# Mutating a minibinder against a Paenibacillus helix-turn-helix protein

The binder covers a largely hydrophobic surface on a helix-turn-helix domain-containing protein from Paenibacillus. This surface takes in the strands at both ends of the target's chain, a short central strand and neighbouring helices. All structures and outcomes below are computed, and none has been checked by experiment.

Target sequence: MNIEIICHLDSLLKQRGWDFKTAHKETGIREATISEWARNVNKTFSREQISVIMNTFNLTDLSQLITVKVEK

Starting binder, 79 residues: SESEAVDWLFSLIRSLFKDILEELDEERLRSIEKKLRKGLRELYEKYIKEKGISEEEADEGFEFDTDELAEIFVKVMDE

Computed backbone of the complex, before any changes:
């Protein structure tokens, strides 16, 4: 079983028309980190960072931010 | 604390792999969840040891690699 984790921050930003500078202003998270998550080149998170993102985008379920792709 | 971190990571796993976990019967699911909690506890303890920090410091900035979470899940499911 092969599993890939995918972060959907890019889609969340596009839905709101936010660039990375706007996302930084709204979340307090560094632009570089936001860019890396949106591009799926960094998949390391803290509990605090996930909470900030979920609150900022009014997410009620983690699956709105991170999903699993199963390759069998 | 370790207990709180493990509970939170466990809730992440349940959310991420919900579709897979929902297909399991109750006995299988209970066995899987027990093994997952053990693996998540080991992950947290590894993080603390590698960083050389206290649980208080870890609670403020505990970081986890989602690829490691997936590896734990795959290992448990393959058992």
């Amino acid at each position: 079983m092969n599993i890939e984790i995918i972060c959907h921050l890019d889609s969340l930003l596009k839905q709101r028309g936010w660039d990375f500078k706007t996302a930084h202003k709204e979340t307090g998270i560094r632009e570089a980190t936001i860019s890396e998550w949106a591009r799926n080149v960094n998949k390391t998170f803290s509990r605090e960072q996930i909470s900030v993102i979920m609150n900022t985008f009014n997410l009620t379920d983690l699956s709105q931010l991170i999903t699993v792709k199963v390759e069998k | 604390s370790e207990s709180e971190a493990v509970d939170w990571l466990f809730s992440l796993i349940r959310s991420l792999f919900k579709d897979i976990l929902e297909e399991l019967d109750e006995e299988r699911l209970r066995s899987i969840e027990k093994k997952l909690r053990k693996g998540l506890r080991e992950l947290y303890e590894k993080y603390i040891k590698e960083k050389g920090i206290s649980e208080e410091e870890a609670d403020e900035g505990f970081e986890f690699d989602t690829d490691e979470l997936a590896e734990i899940f795959v290992k448990v499911m393959d058992e």

The binder's first helix lies across the target, its short strand pairs with the target's central strand, and its fourth helix sits by the target's N-terminus. A script chooses the mutations, always in the binder. Each mutant is built on and compared with the current lead, initially the starting design.

## W8Q + E63H

Binder W8, in the first helix, rests against target R47 and I50, while E63, in the strand, grazes target T44, F45 and S46. The pair is predicted to destabilize the complex severely. No reliable binding mode emerges. Losing the broad indole surface is a plausible cause, although neither mutation is tested alone.

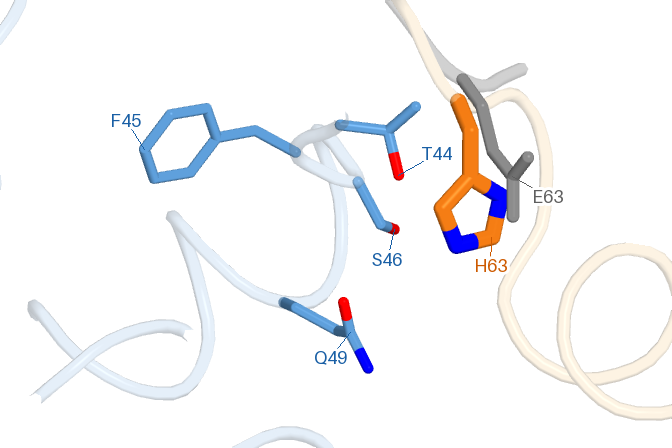
E63H beside target T44, F45, S46 and Q49, with the old side chain gray, the new one orange and target residues blue. In every panel, a dashed line is a polar contact in that particular model; a bond that most other predictions lack is treated as absent in the text.

## L12A + F64R

In the first helix, binder L12 contacts target L62. Binder F64, in the strand, forms a backbone hydrogen bond with target F45 and lies against F45, S46 and I50. This mutant scores far below the current lead and cannot be placed with confidence. Shrinking one hydrophobic side chain and charging another probably undermines the nonpolar interface.

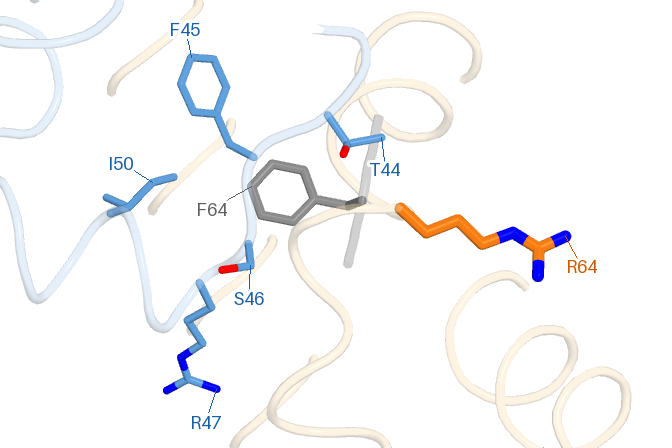
F64R with target T44, F45, S46, R47 and I50.

## F62D + D65A

Binder loop residue F62 skims target F45, S46 and R47, and strand residue D65 lightly touches target K43 and T44. A weaker binder is expected. D62 gains a salt bridge and a backbone hydrogen bond with target R47, but binder T66 loses a hydrogen bond to the target K43 backbone and binder A70 leaves target I5. These losses may outweigh the new charge pair.

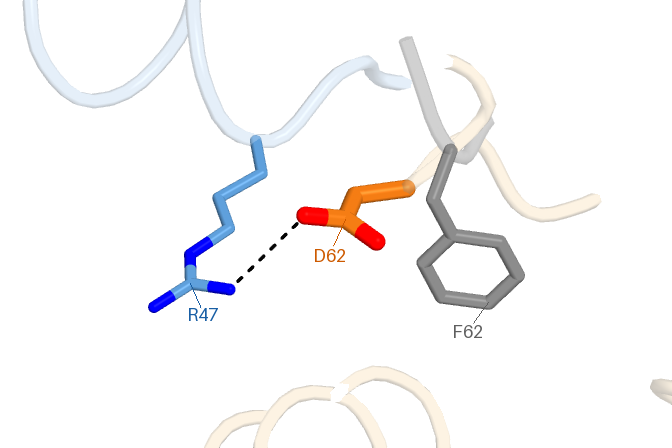
F62D with target R47.

## E60D + F73K

Binder E60, in the third helix, has marginal contact with target E48, and F73, in the fourth, leans on target I3. The mutant scores far below the current lead, with no dependable model of the complex. Replacing a ring with a charge beside isoleucine seems the likelier cause, since E60D is conservative.

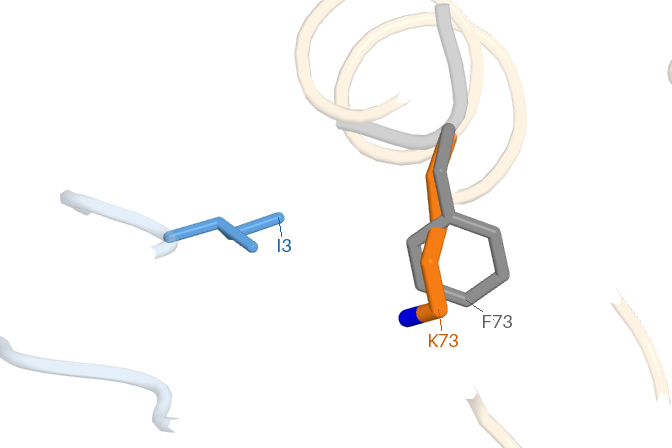
F73K with target I3.

## F64Q

Here binder F64, which pairs with target F45 and also contacts S46 and I50, changes alone. The mutation is predicted to destabilize the complex greatly, and the binder finds no convincing position. Glutamine can make the same backbone hydrogen bond, so the aromatic side chain is probably what holds this segment in place.

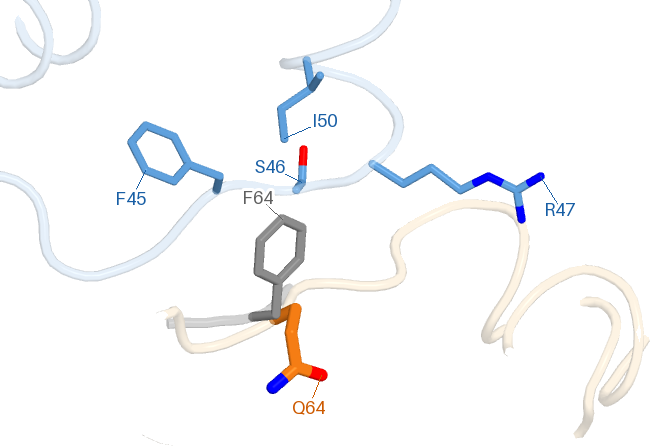
F64Q with target F45, S46, R47 and I50.

## F64L + D65Y

These mutations replace the binder's ring against target F45, S46 and I50, and the adjacent aspartate near target K43 and T44. The result is expected to be a weaker binder. L64 loses the backbone pairing and only brushes target T44, while Y65 finds no lasting partner. Binder E63 now meets T44, suggesting that the strand has shifted.

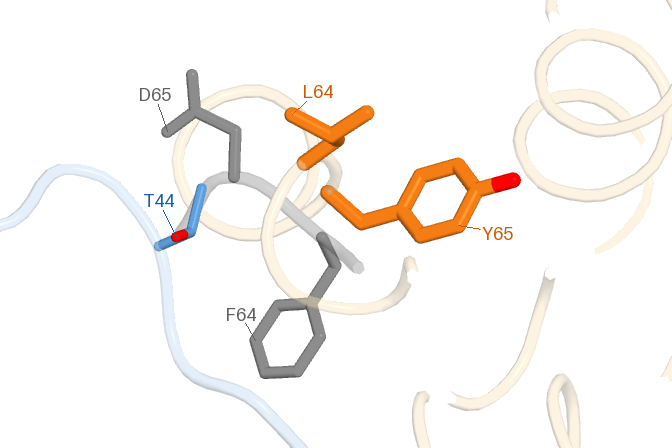
F64L + D65Y near target T44, with the old binder laid onto the new pose.

## S15E + F62L

Binder S15, in the first helix, sits at the fringe of target D61 and L62, and binder F62 skims target F45, S46 and R47. The mutant scores above the current lead and replaces it, so both mutations carry forward. The contacts do not explain the gain: E15 approaches the like charge of target D61, binder L62 remains peripheral, and binder A70 loses target I3.

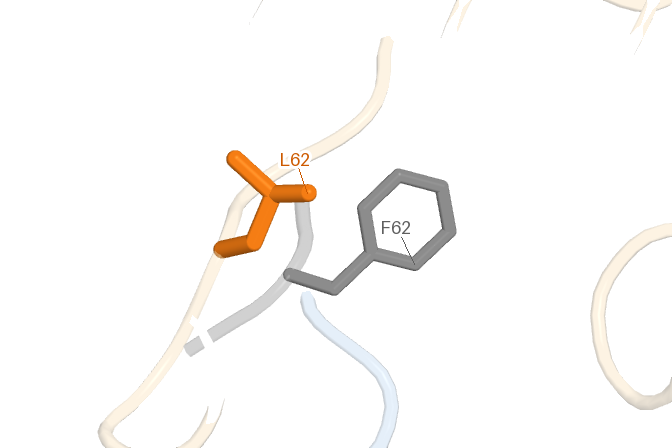
F62L, with no target residue close enough to be drawn.

## F17W + G61K

Binder F17, in the first helix, contacts target I3 and V68, while loop residue G61 just reaches target S46. Together the mutations are predicted to destabilize the complex. Both new residues keep the old partners, but binder F64 loses target S46 and binder A70 trades target I5 for I3. The added bulk may nudge the binder out of its fit.

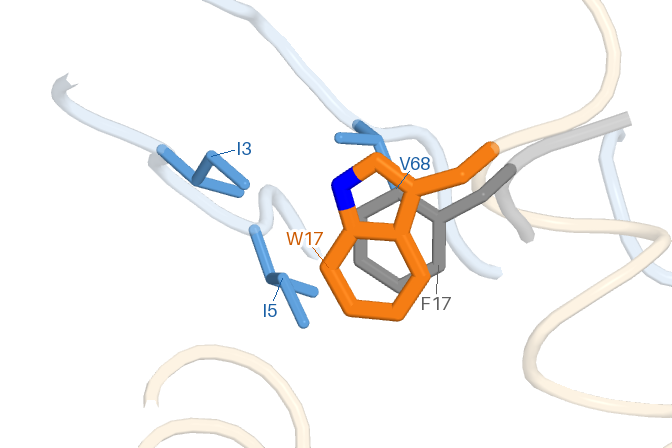
F17W with target I3, I5 and V68.

## E60Y + G61L

Binder E60 and G61 make only glancing contact with target E48 and S46, respectively. This mutant scores level with the current lead, which is retained. Neither new side chain engages the target steadily, so these positions appear tolerant. Target R47 gains a salt bridge with binder E4 and a backbone hydrogen bond with binder L62, without net benefit.

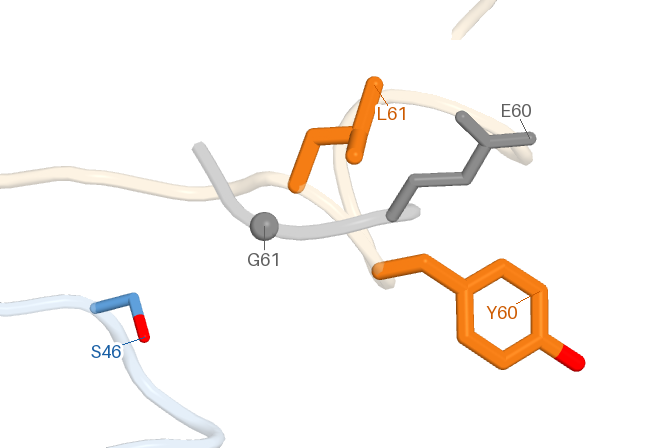
E60Y + G61L near target S46.

## F64L + F73L

Two binder rings become leucines: F64, against target F45, S46 and I50, and F73, against target I3. Predicted binding is weaker. L64 keeps its backbone hydrogen bond but loses the side-chain packing, and L73 scarcely reaches I3. Leucine is hydrophobic, but is probably too small at one or both sites.

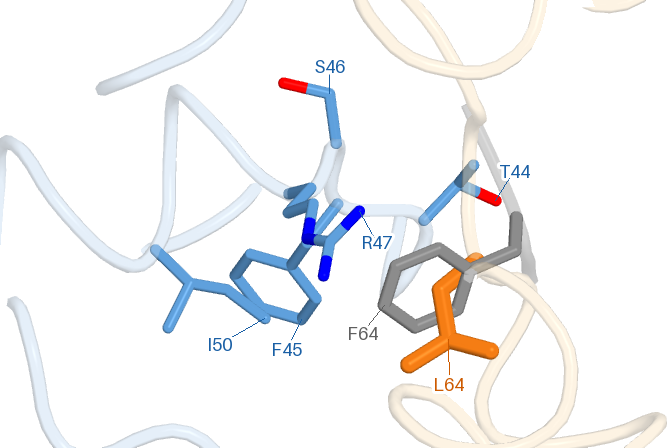
F64L with target T44, F45, S46, R47 and I50.

## L12F + T66K

Binder L12 contacts target L62. Binder T66, at the start of the fourth helix, lies against target I5 and F45 and hydrogen-bonds to the K43 backbone. The pair is predicted to stabilize the complex, and this mutant becomes the current lead.

F12 spans target I50, L62 and I66. Binder K66 retains F45 and the backbone pairing with K43, and reaches the backbone of target N40 and N42. Binder E4 and D59 engage target R47, although binder F64 loses S46 and I50. Fuller hydrophobic coverage and new hydrogen bonds could both contribute, and their effects cannot be separated.

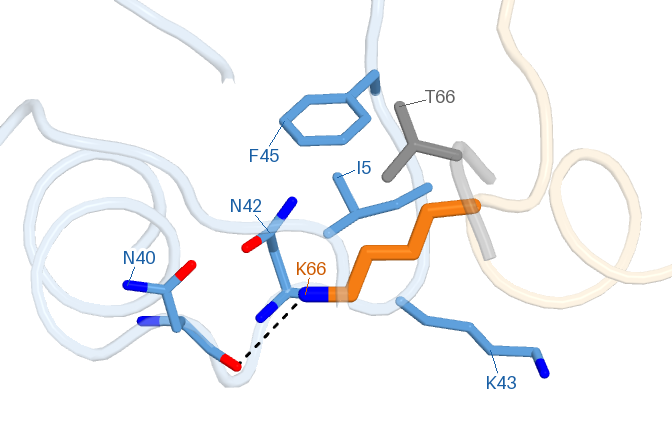
T66K with target I5, N40, N42, K43 and F45.

## L16F + F64Y

In the current lead, first-helix residue L16 nestles among target I5, I66, T67 and V68, and binder F64 pairs with and rests on target F45. The mutant is expected to be a much weaker binder. Y64 preserves the contacts with F45, while F16 exchanges target T67 for L62. Salt bridges from binder E4 to target R47 and from binder K18 to target D61 disappear. The larger residue at 16 may displace the helix, though the tyrosine hydroxyl could also be costly.

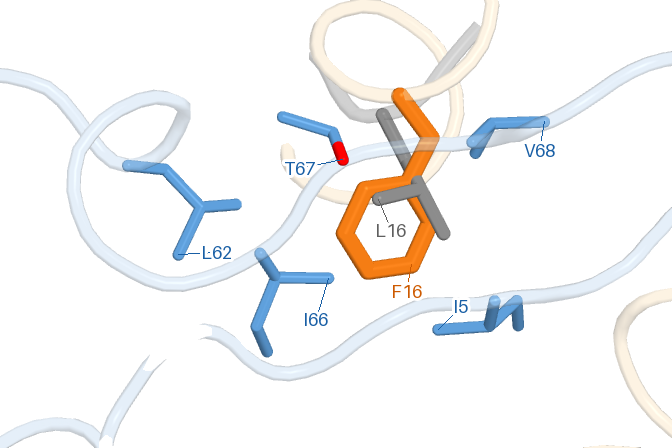
L16F with target I5, L62, I66, T67 and V68.

## L16F + D65A

Binder L16, in the same hydrophobic patch, now changes together with D65, which forms a salt bridge with target K43 in the current lead. The mutant scores far lower and yields no trustworthy pose. A second large drop with L16F suggests crowding, but the removed salt bridge may share the blame.

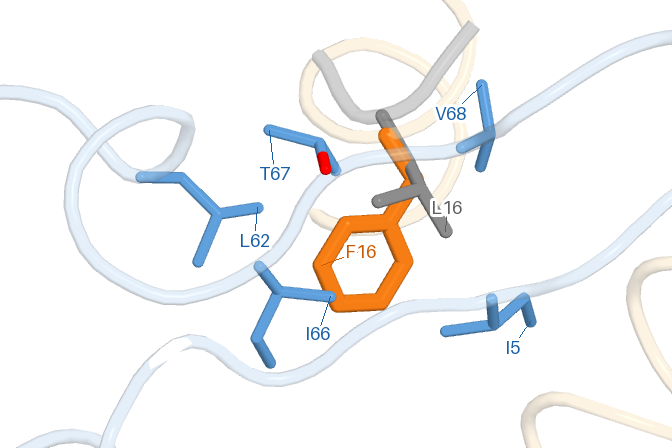
L16F with target I5, L62, I66, T67 and V68, the mutant laid onto the earlier design's pose.

## I20K + L62F

Binder I20, in the first helix, touches target V70, and binder L62 now lies along target R47 and hydrogen-bonds to its backbone. Predicted stability is essentially unchanged, and the current lead stays. K20 still contacts V70, presumably through its aliphatic stem. F62 keeps the backbone bond but loses the packing against R47.

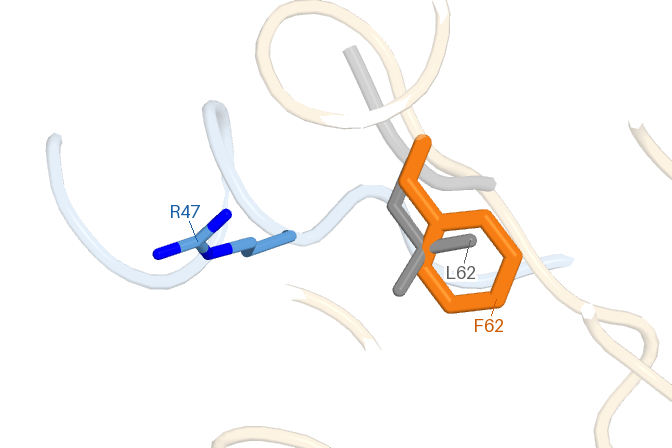
L62F with target R47.

## A5G + E63F

Binder A5, in the first helix, barely reaches target R47, while E63 touches and hydrogen-bonds to target T44. The mutant scores about the same as the current lead and is not kept. G5 has no stable contact, F63 moves to target S46, and binder K66 loses its bond to target N40. New packing may offset the lost hydrogen bonds.

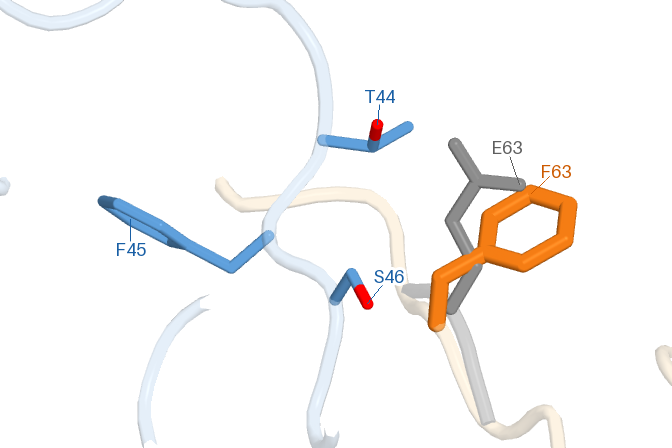
E63F with target T44, F45 and S46.

## V74K

Binder V74, in the fourth helix, contacts target M1 and I3. This single mutant is expected to be a stronger binder and becomes the current lead. K74 still lies against M1 and adds a hydrogen bond to its backbone, although it and binder F73 lose I3. Lysine probably suits this edge because it combines a nonpolar stem with a polar tip.

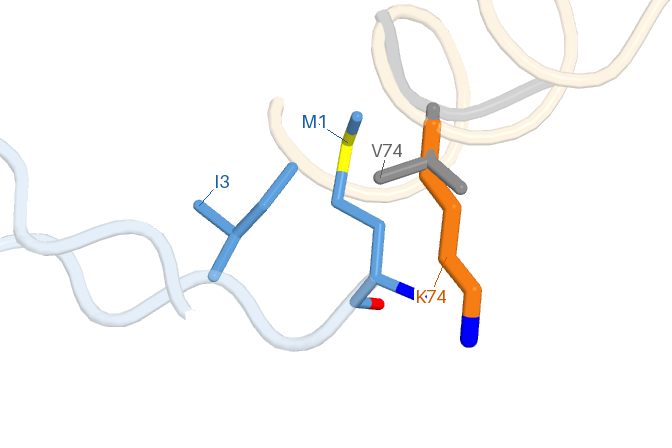
V74K with target M1 and I3.

## L62V

Binder L62 rests on target R47 and pairs with its backbone. With valine here, the mutant scores below the current lead. Both interactions persist and binder W8 gains target I50, so the contacts offer no explanation. Valine's beta branching may suit the loop poorly.

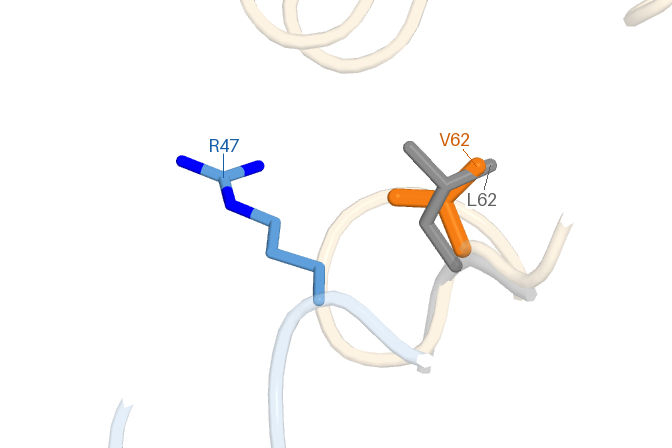
L62V with target R47.

## The resulting design and what the target favors

The best design carries L12F + S15E + F62L + T66K + V74K. It scores far above the starting design, and its interface is predicted with confidence.

Final sequence: SESEAVDWLFSFIRELFKDILEELDEERLRSIEKKLRKGLRELYEKYIKEKGISEEEADEGLEFDKDELAEIFKKVMDE

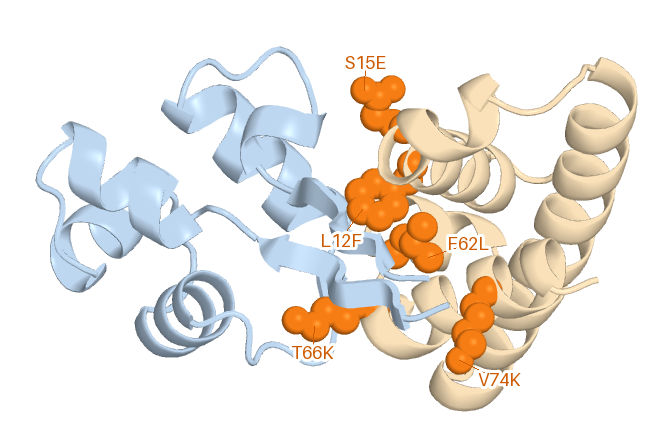
The final complex, with the target pale blue, the binder pale orange and the side chains that differ from the start as orange spheres.

The predictions favor a hydrophobic centre with closely matched side-chain sizes. Binder F64 pairs with and covers target F45, and every mutant that replaces it scores lower. In the first helix, the favored set is W8 against target R47, F12 across target I50, L62 and I66, L16 against target I66 and V68, and F17 against target I3, V68 and V70. Evidence for these helix positions comes only from double mutants.

At the rim, the predictions favor long polar side chains. Binder K74 reaches the backbone of target M1, and K66 that of target N40 and N42, though only V74K is tested alone. Binder E4, K18 and D65 lie by the opposite charges of target R47, D61 and K43. Leucine is preferred to valine at binder position 62, while positions 5, 20, 60 and 61 appear more permissive.

The changes to avoid, on these predictions, are polar or smaller residues at binder position 64 and, less certainly, at 8, 12 and 73, along with extra bulk at 16 or 17 and removal of D65. A new salt bridge or hydrogen bond does not by itself ensure a better predicted complex.